# Shaping a minibinder against a phosphodiesterase GAF domain

An isoleucine projects from a helix beside an open strand edge on the target, the GAF domain of human cGMP-specific 3',5'-cyclic phosphodiesterase. The binder is a 91-residue miniprotein. All structures and outcomes here are computed predictions, untested by experiment.

Target sequence: DVTALCHKIFLHIHGLISADRYSLFLVCEDSSNDKFLISRLFDVAEGSTLEEVSNNCIRLEWNKGIVGHVAALGEPLNIKDAYEDPRFNAEVDQITGYKTQSILCMPIKNHREEVVGVAQAINKKSGNGGTFTEKDEKDFAAYLAFCGIVL

Starting binder: LIVRQEVPLSRLARREIRGPDAPRLRALIREMMEFGLRLISERDPETGAITFILRIGNSTFYRTFSRAELEAKYADVDDAAEAFLRLLPRQ

The two are predicted to dock like this:
């Protein structure tokens, strides 16, 4: 079950990286074979239940915004201040009132080095000036490499 | 054949919104109106399911409510629309 697998991935990421919000996107193709990203686990906060998170769906365009660029480029991004990054699309923050600052965003690749998903952690919690560390990058990357095998 | 309709945000704004998150939901609806966003519902007449759709920039938020869920949990389509808006991220 894809939803249950995504929830297990969230629980592990939550234990590895201390952040305010987490998202997991899967790469999909439409009927025209154009790629896009779908998440059933978008902006999940600590304490969210599987039922709450599994009902939140978001579709993102390929190669747009931070997540879309990571998917298309296939390279991680560790962003200290989202509003200083020209790839960041602030429109969702503006509507919801949530302010994104730090972002750690990484592709999930299968054994053939194809991007099959993207994971994102937003707003590093206290203890390190609000930014993701090199340790966070290494821990995140190691776990996501495993996720690429099982996805 | 999918039936697509707009859910008027002004209509949602006039409803009595209850619960501890009511101020947040009212503020969200106000911001959506200020930014000119449109909330769309798509009804599948074969299944009776309704999908609510909201596009913000390059992000499309959506959730499908089955007929069973609609009949069991919500008084009307606007009630379900409010539930959809409560599920938007970062709330």

That isoleucine, target Ile95, initially meets binder Leu28, Phe35, Leu37 and Ile56, while binder strand 4 pairs with target Cys57 and Arg59. Each variant is made from and compared with the reference, the best design so far. Its mutations carry forward only if it becomes the reference.

## 1. Glu31 to Arg and Tyr62 to Ser

What follows from mutating helix 2 and strand 4 together? Predicted affinity increases slightly, and this variant becomes the reference.

Binder Glu31 only grazes the target helix, whereas Arg31 lies against target Ile95 and hydrogen-bonds to the backbone of Ile95 and Thr96. Arginine is a natural donor for carbonyls at a helix end. Binder Ser62 gives up tyrosine's packing on target Ile38 and Cys57 but keeps the backbone pairing, which now extends to binder Thr64 and target Asn55. Neither mutation is tested alone.

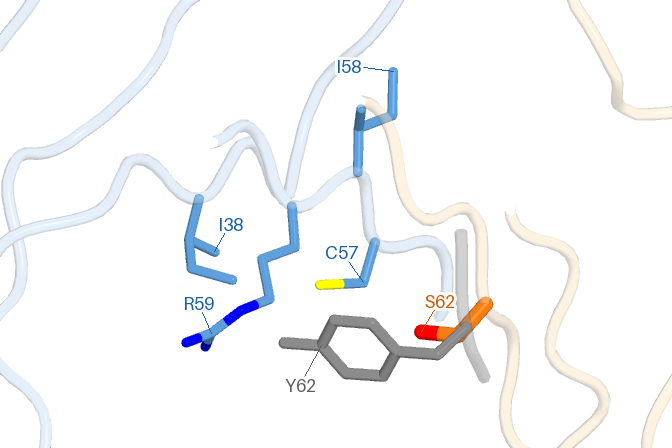
Binder Tyr62 (gray) to Ser (orange), with target Ile38, Cys57, Ile58 and Arg59 in blue. In every panel, a dashed line is a polar contact in that particular model; the discussion ignores those that don't recur across predictions.

## 2. Leu28 to Phe

How does an aromatic ring fare here in helix 2? The variant is predicted to bind worse.

Binder Leu28 touches target Ile95, and Phe28 reaches Thr96 too. However, binder Arg31 loses its packing against Ile95, suggesting that the ring crowds its neighbor.

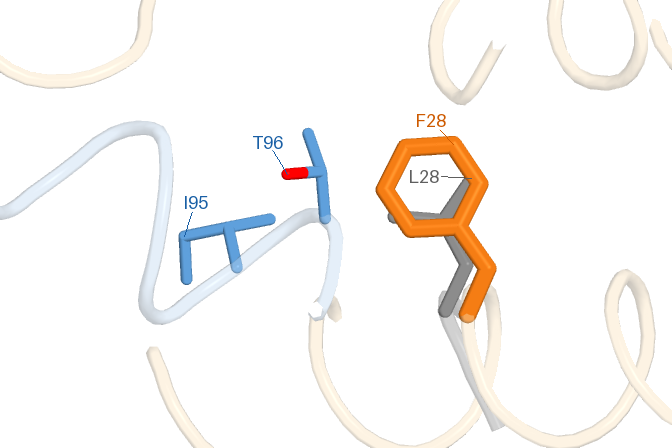
Binder Leu28 to Phe, beside target Ile95 and Thr96.

## 3. Ile56 to Ser and Asn58 to Gly

What if side chains shrink in strand 3 and the following loop? Predicted affinity decreases sharply.

In the reference, binder Ile56 rests on target Glu91, Val92 and Ile95, and binder Asn58 on target Glu61 and Lys64. The variant cannot be placed reliably. Lost hydrophobic packing is a plausible cause, though this pair cannot separate the mutations.

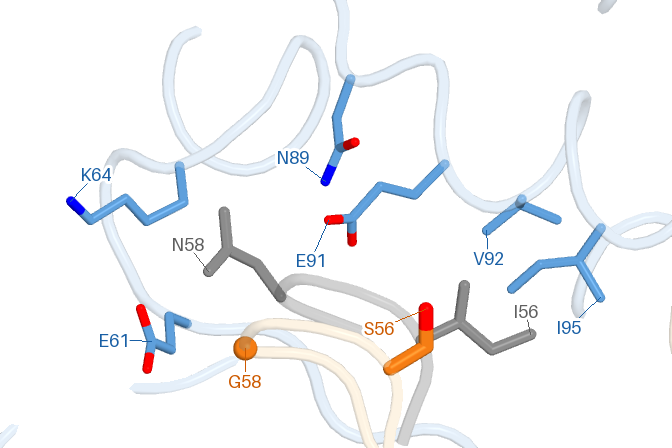
Binder Ile56 to Ser and Asn58 to Gly, with target Glu61, Lys64, Glu91, Val92 and Ile95.

## 4. Leu1 to Ile and Gln91 to Leu

Does changing both ends of the binder matter? The result is a far poorer predicted binder.

Binder Leu1 has no lasting target contact, and binder Gln91 leans on target Tyr98. The variant's position is uncertain, and these modest contacts do not explain so large a loss.

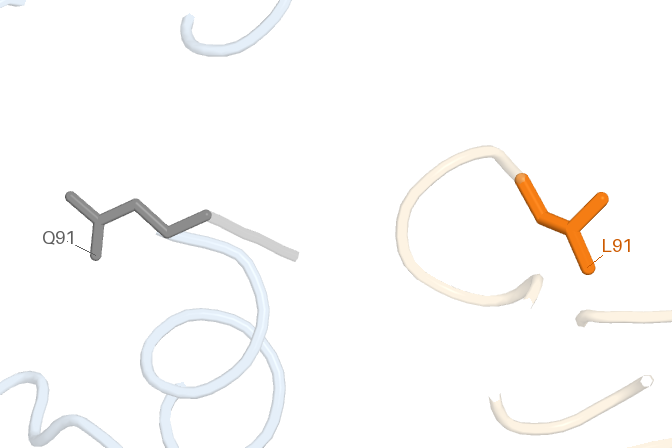
Binder Gln91 to Leu, with the old binder laid onto the new pose and no target residue close enough to draw.

## 5. Arg55 to Lys and Asn58 to Ser

What do conservative swaps in strand 3 and its adjoining loop do? Predicted affinity is essentially unchanged, so the reference stays.

Binder Lys55 keeps the salt bridge to target Glu61. Binder Ser58, like asparagine, pairs with the Glu61 backbone and touches target Lys64. Similar chemistry appears to do the same job.

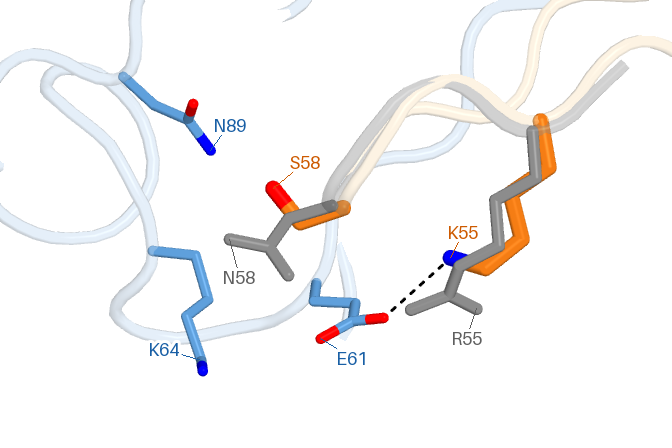
Binder Arg55 to Lys and Asn58 to Ser, near target Glu61, Lys64 and Asn89.

## 6. Arg90 to Tyr

How does the binder's tail respond to trading a charge for a ring? The variant is predicted to bind about as well and is not kept.

Both residues hydrogen-bond to target Arg21 through their backbone, which may explain why the swap matters little.

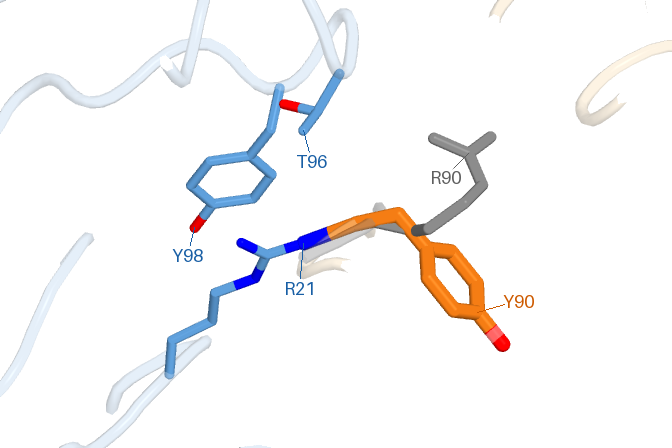
Binder Arg90 to Tyr, with target Arg21, Thr96 and Tyr98.

## 7. Ile56 to Tyr and Pro89 to Tyr

What happens with tyrosines in strand 3 and the tail? The pair is expected to reduce affinity greatly.

Binder Ile56 fits against the target helix in the reference, and binder Pro89 touches target Thr96. No trustworthy arrangement emerges for the variant. Tyrosine may be too bulky at position 56, but replacing the rigid proline could also contribute.

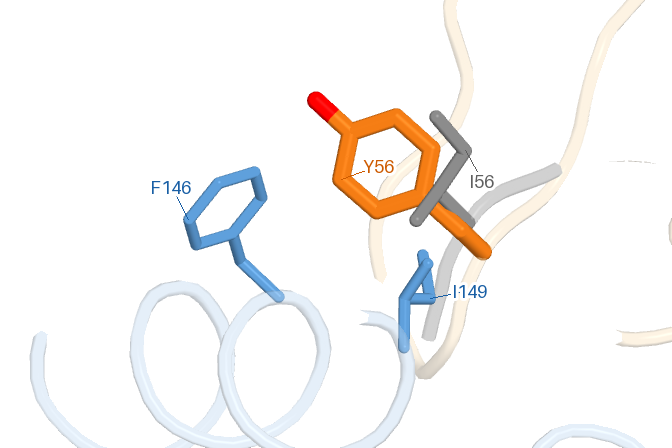
Binder Ile56 to Tyr, with the old binder laid onto the new pose, near target Phe146 and Ile149.

## 8. Phe35 to Arg and Ser59 to Val

What about adding charge to helix 2 and a nonpolar side chain to strand 4? This variant is a better predicted binder and becomes the reference.

Binder Ser59 makes only glancing contact, while Val59 settles against target Leu60 and Val92. Valine suits both a strand and this hydrophobic patch. Binder Arg35 touches target Ile95 as phenylalanine does, and binder Asn58 gains a hydrogen bond to target Asn89. Either mutation could contribute.

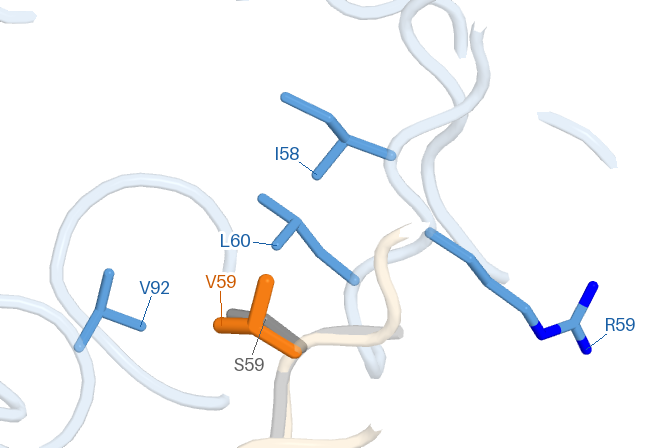
Binder Ser59 to Val, among target Ile58, Arg59, Leu60 and Val92.

## 9. Glu46 to Ile and Leu87 to Asn

How does a less polar loop combine with a more polar helix 4? Predicted affinity holds about level, and neither mutation is kept.

Binder position 46 has no steady target contact either way. Binder Leu87 rests on target Phe42, whereas Asn87 merely skims the surface. New tail contacts with target Ala45, Glu46 and Gly97 may offset that loss.

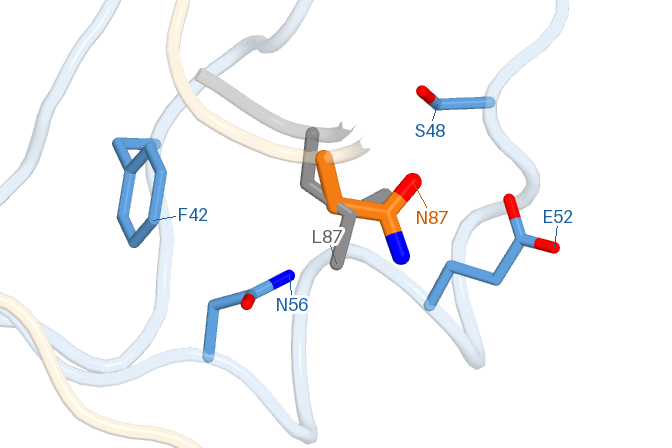
Binder Leu87 to Asn, with target Phe42, Ser48, Glu52 and Asn56.

## 10. Val7 to Leu and Ile56 to Ala

What comes of enlarging a loop residue while trimming strand 3? Predicted affinity decreases.

Binder position 7 makes no lasting target contact in either form. Binder Ala56 still touches target Glu91 and gains a backbone hydrogen bond to target Asn89, but no longer reaches Val92 or Ile95. A methyl group probably covers too little of that helix.

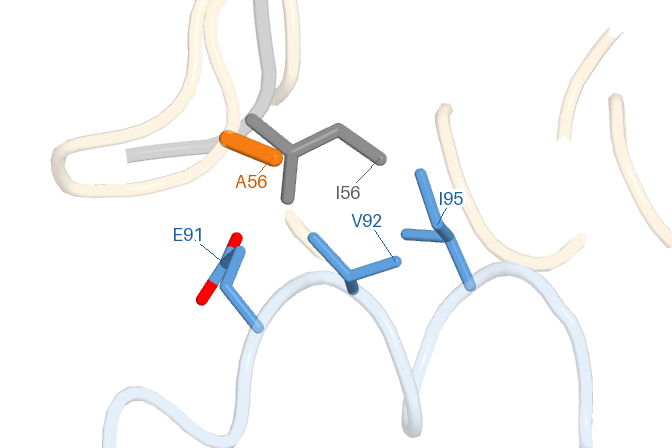
Binder Ile56 to Ala, facing target Glu91, Val92 and Ile95.

## 11. Asn58 to Gly

What does glycine alone do in the loop before strand 4? It is expected to enhance affinity slightly, giving a new reference.

Binder Gly58 keeps the backbone pairing with target Glu61 but loses asparagine's packing on target Glu61 and Lys64 and its hydrogen bond to Asn89. Contacts do not explain the gain; perhaps glycine eases the turn. In hindsight, Ile56 to Ser is the likelier cause of the loss in variant 3.

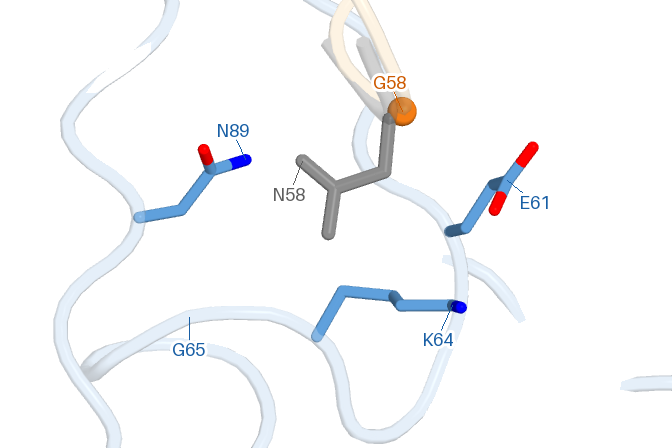
Binder Asn58 to Gly, near target Glu61, Lys64, Gly65 and Asn89.

## 12. Arg55 to Lys and Leu87 to Asn

How do these strand 3 and helix 4 mutations behave together? The combination is predicted to bind worse.

This time binder Lys55 scarcely reaches target Glu61, losing arginine's salt bridge. Binder Asn87 touches target Val44 in place of leucine's partner, Phe42. Each mutation appears earlier in a neutral variant, so their effects seem to depend on the surrounding sequence.

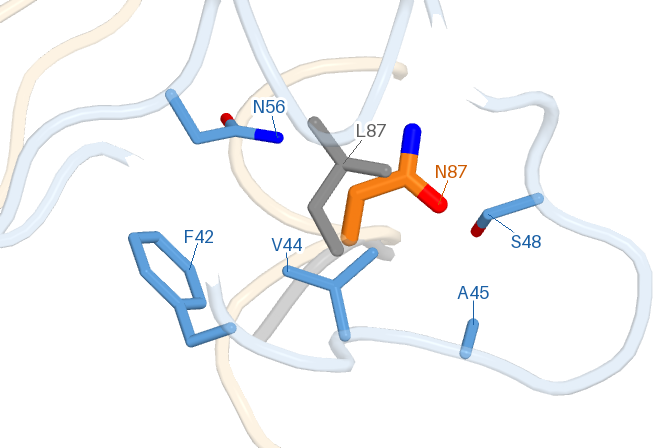
Binder Leu87 to Asn, with target Phe42, Val44, Ala45, Ser48 and Asn56.

## 13. Ile56 to Val and Arg63 to Thr

What is the effect of shorter, branched residues in strands 3 and 4? Predicted affinity decreases steeply.

Binder Val56 retains target Glu91 and Val92 but loses Ile95. Binder Thr63 keeps arginine's hydrogen bond to target Asn56 but not its packing there, and binder Thr64 unpairs from target Asn55. Isoleucine's reach again seems useful, although a frayed strand pairing may share the blame.

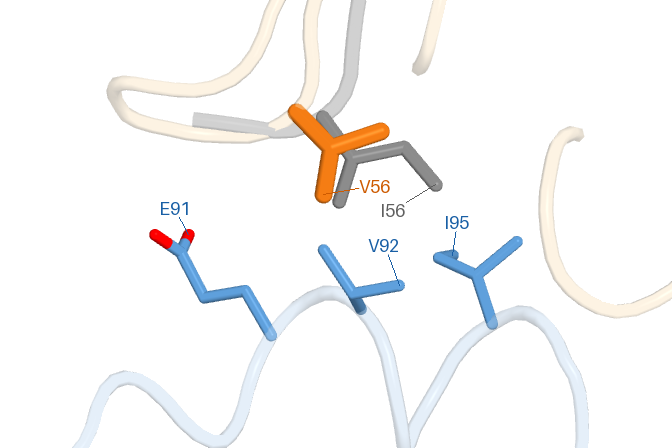
Binder Ile56 to Val, beside target Glu91, Val92 and Ile95.

## 14. Arg35 to Phe and Thr60 to Glu

What if helix 2 regains phenylalanine while strand 4 takes an acid? Predicted binding is much the same, and the reference stands.

Either residue at binder position 35 contacts target Ile95, and binder Glu60 preserves threonine's backbone pairing with target Arg59. This hints, without isolating it, that Val59 drives the gain in variant 8.

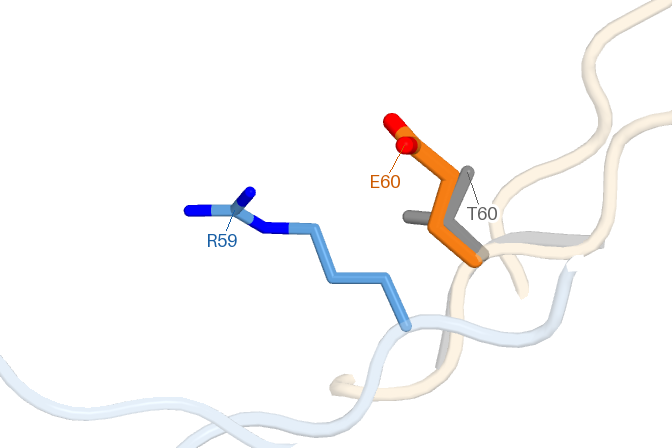
Binder Thr60 to Glu, opposite target Arg59.

## 15. Val59 to Leu and Gln91 to Ile

How do a longer strand 4 side chain and a hydrophobic terminus fare? They make a poorer predicted binder.

The binder shifts. Its residue 59 leaves target Leu60 and Val92 for Lys64 and Asn89, and its residue 91 leaves target Tyr98 for Phe25, Leu41 and Ile58. The salt bridge to target Glu61 disappears, as does backbone pairing with target Arg59 and Glu61. Leucine may fit badly, or the greasy tail may pull the binder out of register.

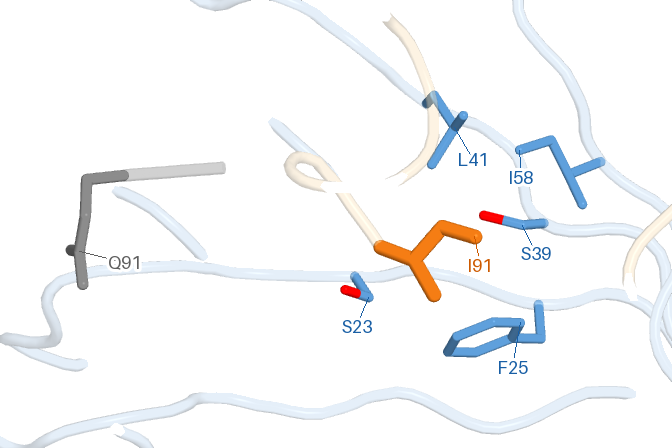
Binder Gln91 to Ile, with the old binder laid onto the new pose, near target Phe25, Leu41 and Ile58.

## What this target wants from a binder

Variant 11 is the best overall and is predicted to bind far better than the start. It carries Glu31 to Arg, Phe35 to Arg, Asn58 to Gly, Ser59 to Val and Tyr62 to Ser.

Final binder: LIVRQEVPLSRLARREIRGPDAPRLRALIRRMMERGLRLISERDPETGAITFILRIGGVTFSRTFSRAELEAKYADVDDAAEAFLRLLPRQ

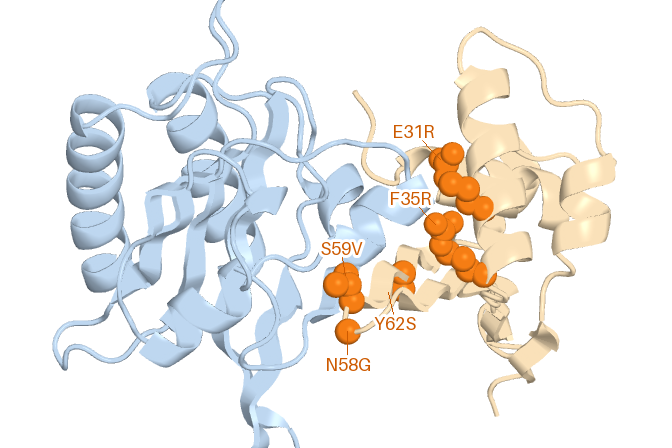
The final complex, with the target pale blue, the binder pale orange and side chains that differ from the start as orange spheres.

The predictions favor close hydrophobic cover over target Leu60, Val92 and Ile95, supplied by binder Leu37, Ile56, Val59 and Phe61. Every variant replacing Ile56 fares worse, though each carries a second mutation. A long hydrogen-bond donor at binder position 31 suits the end of the target helix, while position 35 accepts arginine or phenylalanine.

They also favor backbone pairing from binder Gly58 through Thr64, with some side-chain freedom at positions 60 and 62. Binder Arg55 holds target Glu61 more consistently than lysine, and binder Leu87 offers target Phe42 a nonpolar partner.

The predictions discourage phenylalanine at binder position 28 and, less certainly, smaller or bulkier residues at 56, leucine at 59 and a hydrophobic residue at 91.